Changes to an antibody Fv against an archaeal DUF4258 protein

Our target is a DUF4258 domain-containing protein from an uncultured archaeon. The site we are looking at is built mostly from strands and loops, with a little helix, and it mixes charged and hydrophobic side chains.

Here is the target: MKIIFTNHAKVKFKILERHGFKITEDHIKETVENPASKTHGRKDRLIMQRPFDDTHMLRVICEVESNDNVKVIMFYPARRDRYEN

And here is the starting binder, an antibody Fv: VH: DVQLQESGPSLVKPSQTLSLTCSVTGDSVSSRSWSWIRKFPGNRLEYMGYVSSTGNALYNPSLKSRISITRDTSKNQYYLDLNSVTTEDTATYYCANTRLDYWGQGTLVTVSA VL: DIVLTQSPATLSVTPGNSVSLSCRASQSVGKGLHWYQQKSHESPRLLIKAASTLASGIPSRFSGSGSGTDFTLSINSVETEDFGMYFCQQGKRLLDTFGGGTKLEIK

Structure prediction before any mutation:
Amino acid sequence: MKIIFTNHAKVKFKILERHGFKITEDHIKETVENPASKTHGRKDRLIMQRPFDDTHMLRVICEVESNDNVKVIMFYPARRDRYEN
Amino acid sequence: DVQLQESGPSLVKPSQTLSLTCSVTGDSVSSRSWSWIRKFPGNRLEYMGYVSSTGNALYNPSLKSRISITRDTSKNQYYLDLNSVTTEDTATYYCANTRLDYWGQGTLVTVSA
Amino acid sequence: DIVLTQSPATLSVTPGNSVSLSCRASQSVGKGLHWYQQKSHESPRLLIKAASTLASGIPSRFSGSGSGTDFTLSINSVETEDFGMYFCQQGKRLLDTFGGGTKLEIK
């Protein structure tokens, strides 16, 4: 499966690293392919989550383009104190 | 108050294309993702795939060479096309939203010579 | 792929008694396991969402528990309208899969 990033999403890796979150493309790919939870947002966009560290989940918002391509719209660390995991 | 209604032929000959329509009321086809599911004789359910709110589709790999799921936003409908059917495609076909909390009534399609 | 195995295949019960239905996943699905009821000549109906959350309009005699790979649907004091098929479904991966079902029938 190929993960496609928007230009905005690509810039976000560096911004998050400055804030102490070293999130890589491999973390994103694992979260999309093997999430701990999958839910649906507005217009049924996919919200995929997987534990990132002891205090945060990695949350990835994405859309399917085909069986082989998933487009990442947004991602960010979310605190693990959320009920759904 | 979302309602889904399947329509199409109840009998299809082997090697032909099975074509079904789902009519959606109470919501816009473009506002959600919409699924097709089938139930075989013997009560096994198979998720076939979905069309997204942007018109892209995801298919069960076991069907990927034969299946197409499309939509027509002006008619508020989405469609299943399954090519090259065999008797093993005999099933009750359901349309549903992708969250699987709204389902159509189902339509039995028999594939027989 | 994630395989869901439901047991027993058939469960006979006298109305008024309580039952438990099992679903096991071949890999962890976290809490991403849902339960559906399908009565004869009806469409599937969502009962339990995310392992333990009762769907809207579902009687409180239904409950769900479990996480990871082992899940249970419980029905306290089975009523005659509860007989039919019960399916578990995983929604963790991009494509959903269903268990093989448990038939709940009158003893």

Every structure you will meet is a computer model, and every effect on binding is predicted from those models, not measured. Residues are numbered sequentially along each chain, not by an antibody convention. Each trial is made from the best design so far and compared with it.

1. We begin in CDR-L3 with light-chain L94Y. The leucine rests against the target's Met1 and Met48, and its backbone hydrogen-bonds to target Lys38. Adding this change is predicted to make binding far weaker. The variant has no reliable pose, so we cannot read new contacts. Plausibly a long, polar-tipped ring is too bulky for this hydrophobic spot. We keep the starting design.

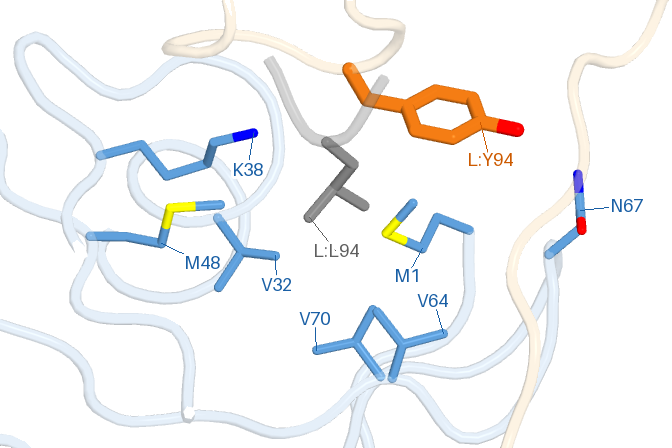
Light-chain L94Y is laid onto the earlier pose, with the old side chain gray, the new one orange, and target residues including Met1, Lys38 and Met48 blue. These views use one predicted model apiece and draw its polar contacts as dashes; the discussion ignores those that don't recur across predictions.

2. Now take heavy-chain R32D in CDR-H1, where the arginine only grazes the target's Lys43 and Asp44. Predicted binding after this change is greatly reduced, and the arginine stays. No dependable complex emerges, but one reading is that a carboxylate here is repelled by target Asp44.

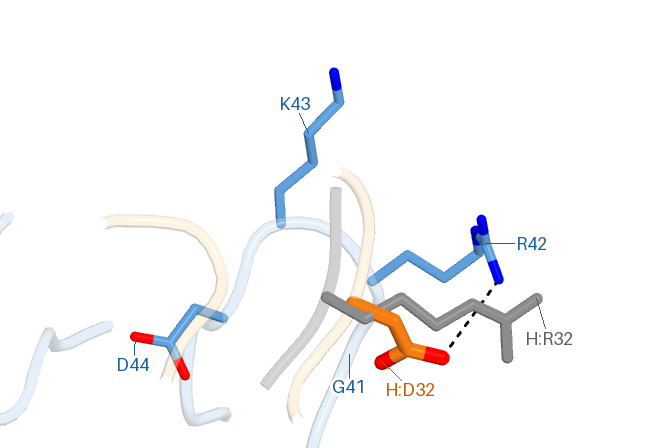
Heavy-chain R32D is shown with target Gly41, Arg42, Lys43 and Asp44.

3. This trial pairs heavy-chain R32Q/light-chain R93K. The first arginine brushes target Lys43 and Asp44; the second, in CDR-L3, hydrogen-bonds through its backbone to target Lys38. With both changes in place, the target is expected to be engaged far worse than by the best design so far. We have no trustworthy pose and cannot divide the blame, and neither change is kept.

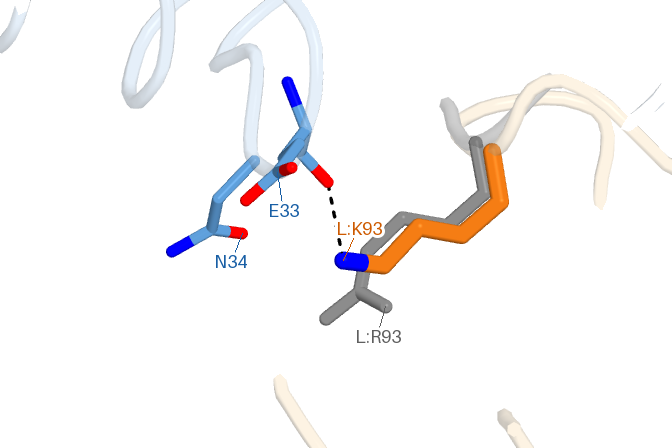
Light-chain R93K is shown with target Glu33 and Asn34.

4. Next comes heavy-chain S33N/light-chain G30V. The serine, in CDR-H1, lies against target Asp44 and bonds to it through its own backbone; the glycine, in CDR-L1, has no lasting contact. So changed, the binder is predicted to bind more readily, and we carry both forward. The asparagine keeps the serine's contacts and adds a hydrogen bond to the backbone of Asp44, while the valine meets target Ala36. Nearby, heavy-chain Arg32 settles against Asp44, and heavy-chain Arg99 loses its bond to the backbone of target Gly41. The gain could come from the new hydrogen bond, the small hydrophobic contact, or both.

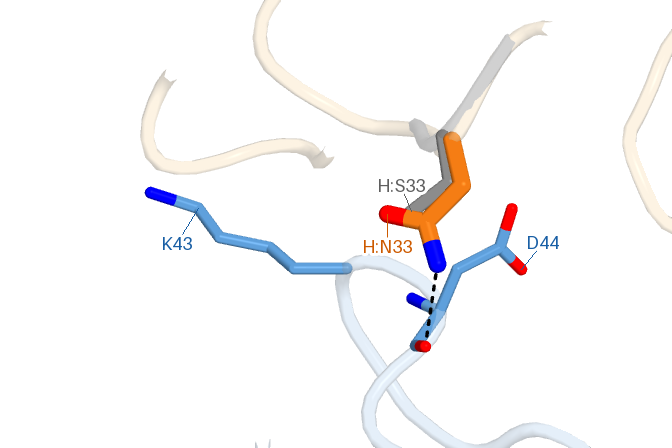
Heavy-chain S33N is shown with target Lys43 and Asp44.

5. Heavy-chain N33K replaces that asparagine, which touches target Asp44 and makes two hydrogen bonds with it. With lysine in place, modelled binding falls steeply, so we keep the asparagine. There is no convincing pose to inspect. Lysine offers Asp44 an opposite charge, but it is probably too long to reproduce the short amide's bond to the target backbone.

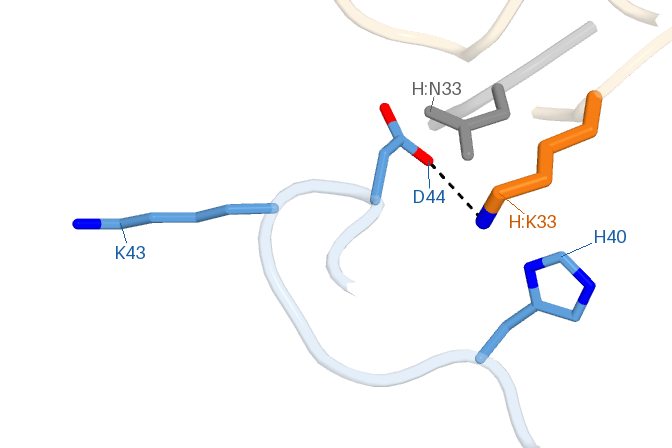
Heavy-chain N33K appears beside target His40, Lys43 and Asp44.

6. Next door is heavy-chain R32K, at an arginine that now leans on target Asp44. Adding this change should, by prediction, make binding about the same. Lysine leans on Asp44 too, which suggests that the contact does not need arginine's guanidinium group. The best design so far keeps its arginine.

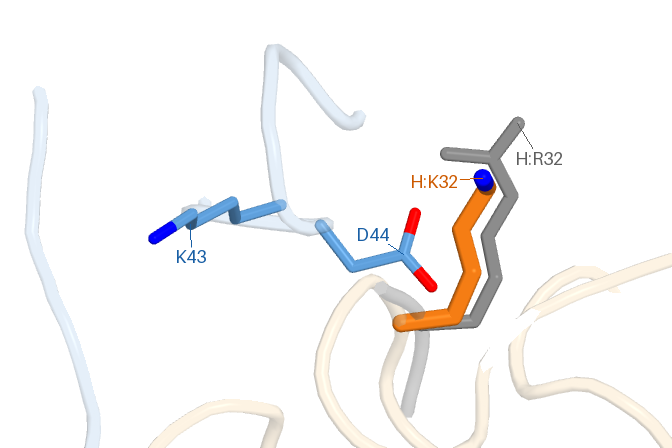
Heavy-chain R32K appears beside target Lys43 and Asp44.

7. We move to CDR-H2 for heavy-chain L58I. The leucine sits against the target's Val64 and Asn67. Computed binding after this change is reduced, and leucine stays. Isoleucine still reaches Val64 but trades Asn67 for target Ser66, and the salt bridge between light-chain Asp96 and target Lys38 disappears. Branching closer to the backbone may shift how the whole Fv sits.

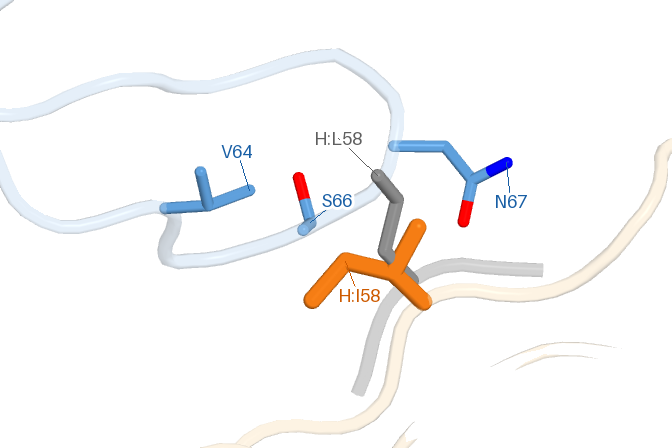
Heavy-chain L58I is drawn with target Val64, Ser66 and Asn67.

8. Consider heavy-chain R32K/A57E. The arginine contacts target Asp44, and the alanine, in CDR-H2, just skims target Ser66 and Asn67. With this pair in place, the target is predicted to be engaged far worse than by the best design so far, and we drop both. No reliable pose is found. Since R32K alone is neutral, suspicion falls on the glutamate, perhaps because it brings negative charge near target Glu65.

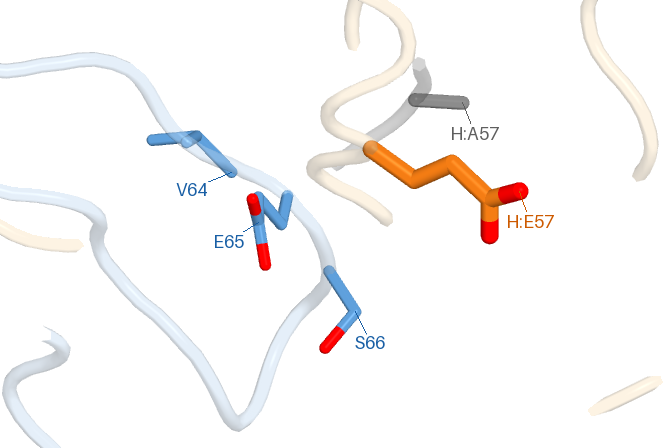
Heavy-chain A57E is overlaid on the earlier pose, with target Val64, Glu65 and Ser66.

9. Light-chain L95Q changes a CDR-L3 leucine that makes no consistent contact with the target. Carrying glutamine, the binder is expected to bind much less readily, so the leucine remains. The pose becomes uncertain, and direct contacts do not explain the loss. The leucine may help hold its loop in shape.

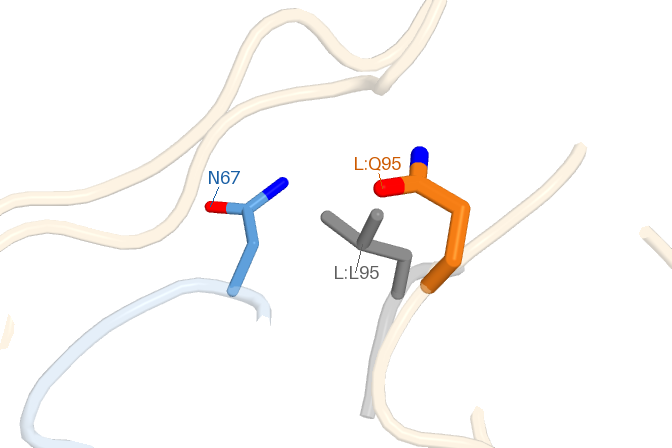
Light-chain L95Q is drawn with target Asn67.

10. Back in CDR-H1, we have heavy-chain S31D, at a serine that only just reaches target Lys43 and Asp44. With aspartate in place, predicted binding rises, and this becomes the best design so far. The aspartate touches those residues just as lightly, so no new contact accounts for the gain. Longer-range attraction to Lys43 is one possibility.

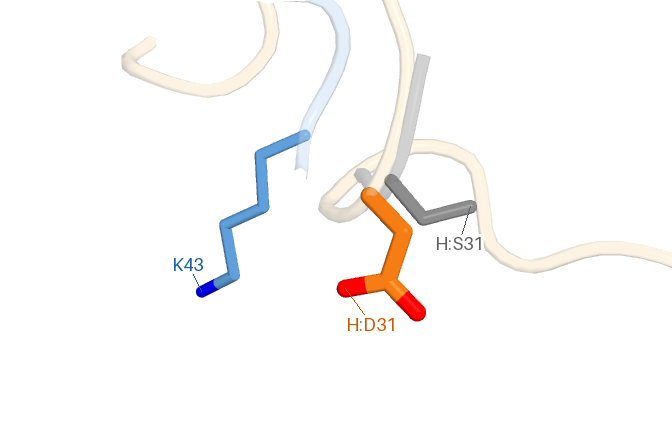
Heavy-chain S31D is drawn with target Lys43.

11. Light-chain L94F replaces the leucine lying against the target's Met1 and Met48. Adding it is expected to make binding far weaker, and we keep leucine. The variant cannot be placed with confidence. Phenylalanine lacks tyrosine's hydroxyl and also fares badly, which points to the size or shape of the ring.

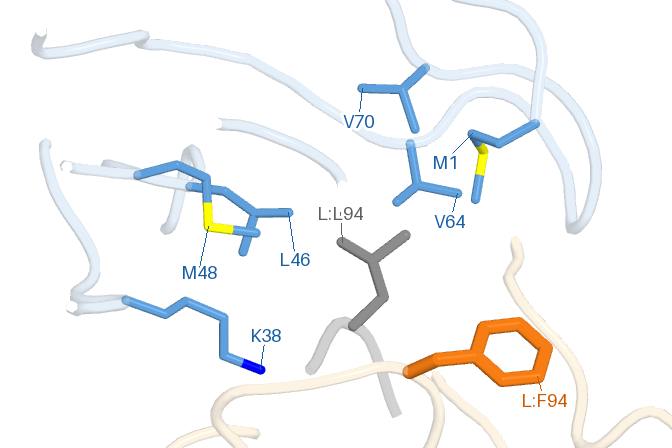
Light-chain L94F is overlaid on the earlier pose, among target residues including Met1, Leu46, Met48 and Val70.

12. Now for heavy-chain S53V in CDR-H2. The serine touches target Lys43 and hydrogen-bonds to that residue's backbone. Modelled binding after this change is sharply reduced, so serine stays. Valine still touches Lys43, but it has no hydroxyl and the hydrogen bond is gone. That bond is probably what makes this position valuable.

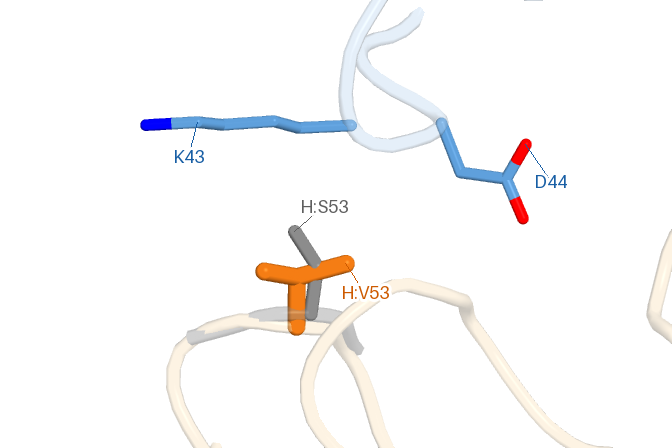
Heavy-chain S53V is seen with target Lys43 and Asp44.

13. Further along CDR-H2 is heavy-chain Y59E, where the tyrosine's backbone hydrogen-bonds to target Asn67. With glutamate in place, the target is predicted to be engaged worse than by the best design so far, and we retain tyrosine. The backbone bond survives, but neighbouring heavy-chain Leu58 loses touch with Asn67. The ring may help position this stretch, or the new charge may be unwelcome near target Asp68.

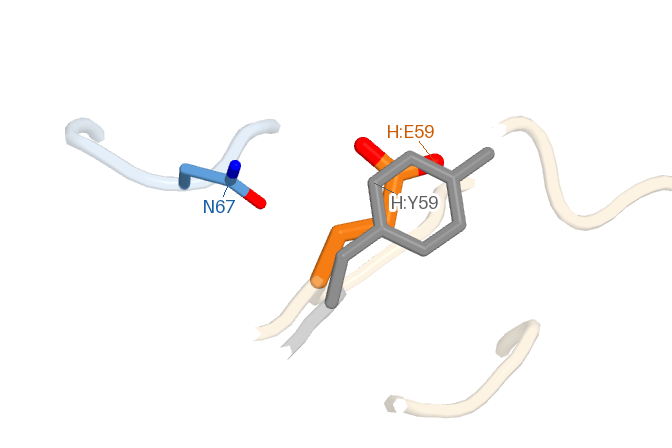
Heavy-chain Y59E is seen with target Asn67.

14. Heavy-chain R32Y puts an aromatic ring where arginine rests on target Asp44. So changed, the binder is predicted to bind much as before, and the change is not carried forward. Tyrosine rests on Asp44 as well. At least in this design, then, the position seems not to need a positive charge.

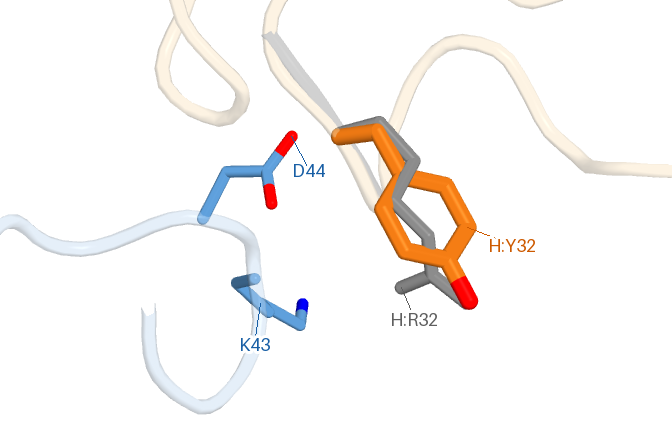
Heavy-chain R32Y is shown near target Lys43 and Asp44.

15. Here we combine heavy-chain Y59R/light-chain D96R. The tyrosine has its backbone bond to target Asn67, and the aspartate, in CDR-L3, forms a salt bridge with target Lys38. With both arginines in place, computed binding falls a long way, and neither is kept. We get no dependable pose. Facing Lys38 with a like charge is a likely cause, although neither change is tested alone.

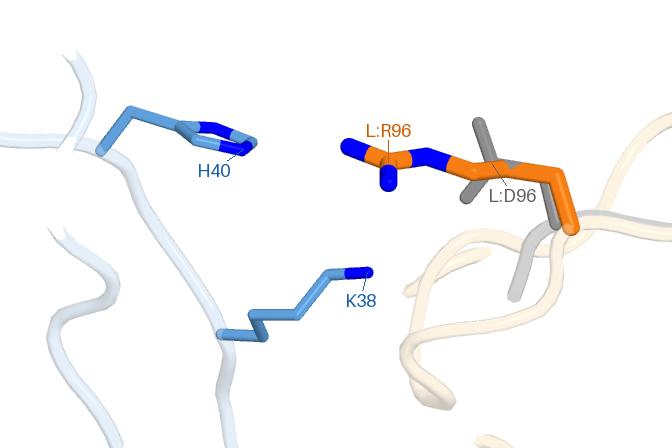
Light-chain D96R is laid onto the earlier pose, with target Lys38 and His40.

16. Light-chain K92L, also in CDR-L3, replaces a lysine that hydrogen-bonds to target Asn34 and to the backbone of target Pro35, while lying against that proline. Adding this change is predicted to make binding tighter, and we carry it forward. Leucine gives up both hydrogen bonds, stays against Pro35 and gains contact with target Ser37. Those bonds may have been worth little in competition with water, whereas a nonpolar side chain suits the proline ring.

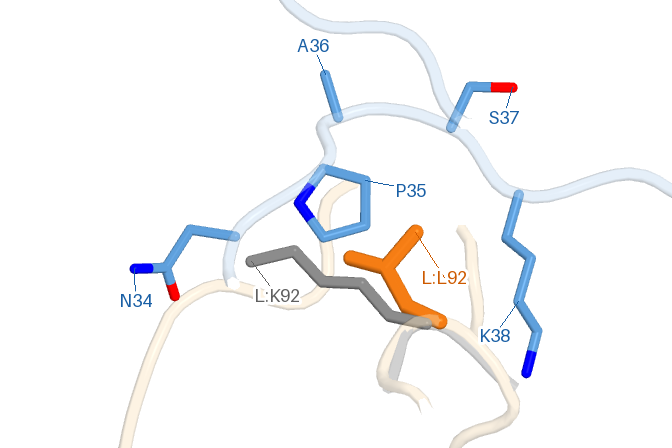
Light-chain K92L is shown with target Asn34, Pro35, Ala36, Ser37 and Lys38.

17. On this new background comes light-chain L94F again, with the leucine now resting on target Met48. Predicted binding after the change is greatly reduced, and leucine stays. Once more there is no reliable pose, so the nearby K92L change apparently makes no room for a ring.

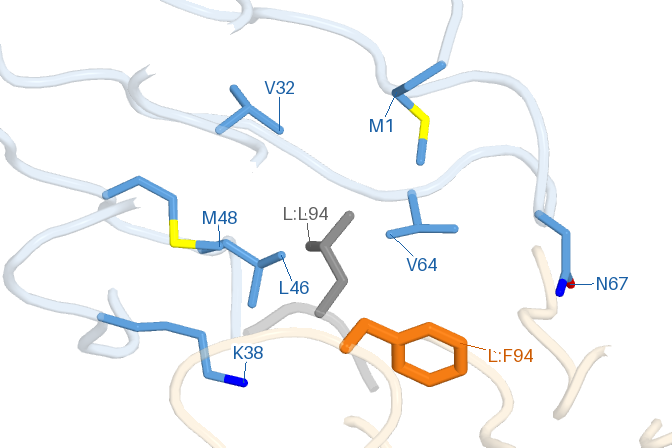
Light-chain L94F is laid onto the earlier pose, among target residues including Met1, Val32, Met48 and Val64.

The best design overall is the one from trial 16, carrying heavy-chain S31D/S33N and light-chain G30V/K92L. It is predicted to bind far better than the starting design, and its interface is modelled with confidence.

Here is its sequence: VH: DVQLQESGPSLVKPSQTLSLTCSVTGDSVSDRNWSWIRKFPGNRLEYMGYVSSTGNALYNPSLKSRISITRDTSKNQYYLDLNSVTTEDTATYYCANTRLDYWGQGTLVTVSA VL: DIVLTQSPATLSVTPGNSVSLSCRASQSVVKGLHWYQQKSHESPRLLIKAASTLASGIPSRFSGSGSGTDFTLSINSVETEDFGMYFCQQGLRLLDTFGGGTKLEIK

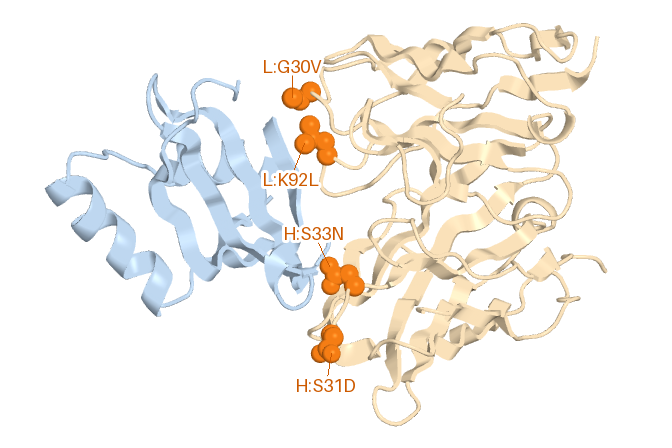
The whole final complex has the target in pale blue and the binder in pale orange, with side chains that differ from the start as orange spheres.

So what does this target want? Around its Lys43 and Asp44, the predictions favor short polar side chains that bond to the target backbone: heavy-chain Ser53 and Asn33. Heavy-chain Arg99 supplies a salt bridge to Asp44 and lies against target His40. At the fringe, aspartate is favored at heavy-chain position 31, while position 32 accepts arginine, lysine or tyrosine.

Along the target's Pro35 to Lys38, the favored design presents light-chain Leu92 and Val30, though the valine is never tested alone. It holds Lys38 with light-chain Asp96 and the backbone of CDR-L3. Leucine is preferred at light-chain position 94, against target Met48, and at heavy-chain position 58, against target Val64 and Asn67. The predictions also favor keeping their neighbours, light-chain Leu95 and heavy-chain Tyr59, perhaps as structural support.

What they advise against is an aromatic ring at light-chain position 94 and, on the heavy chain, aspartate at 32, lysine at 33, valine at 53 or isoleucine at 58. Less certainly, since the evidence comes from paired changes, they also disfavor glutamate at heavy-chain position 57 and a positive charge facing the target's Lys38.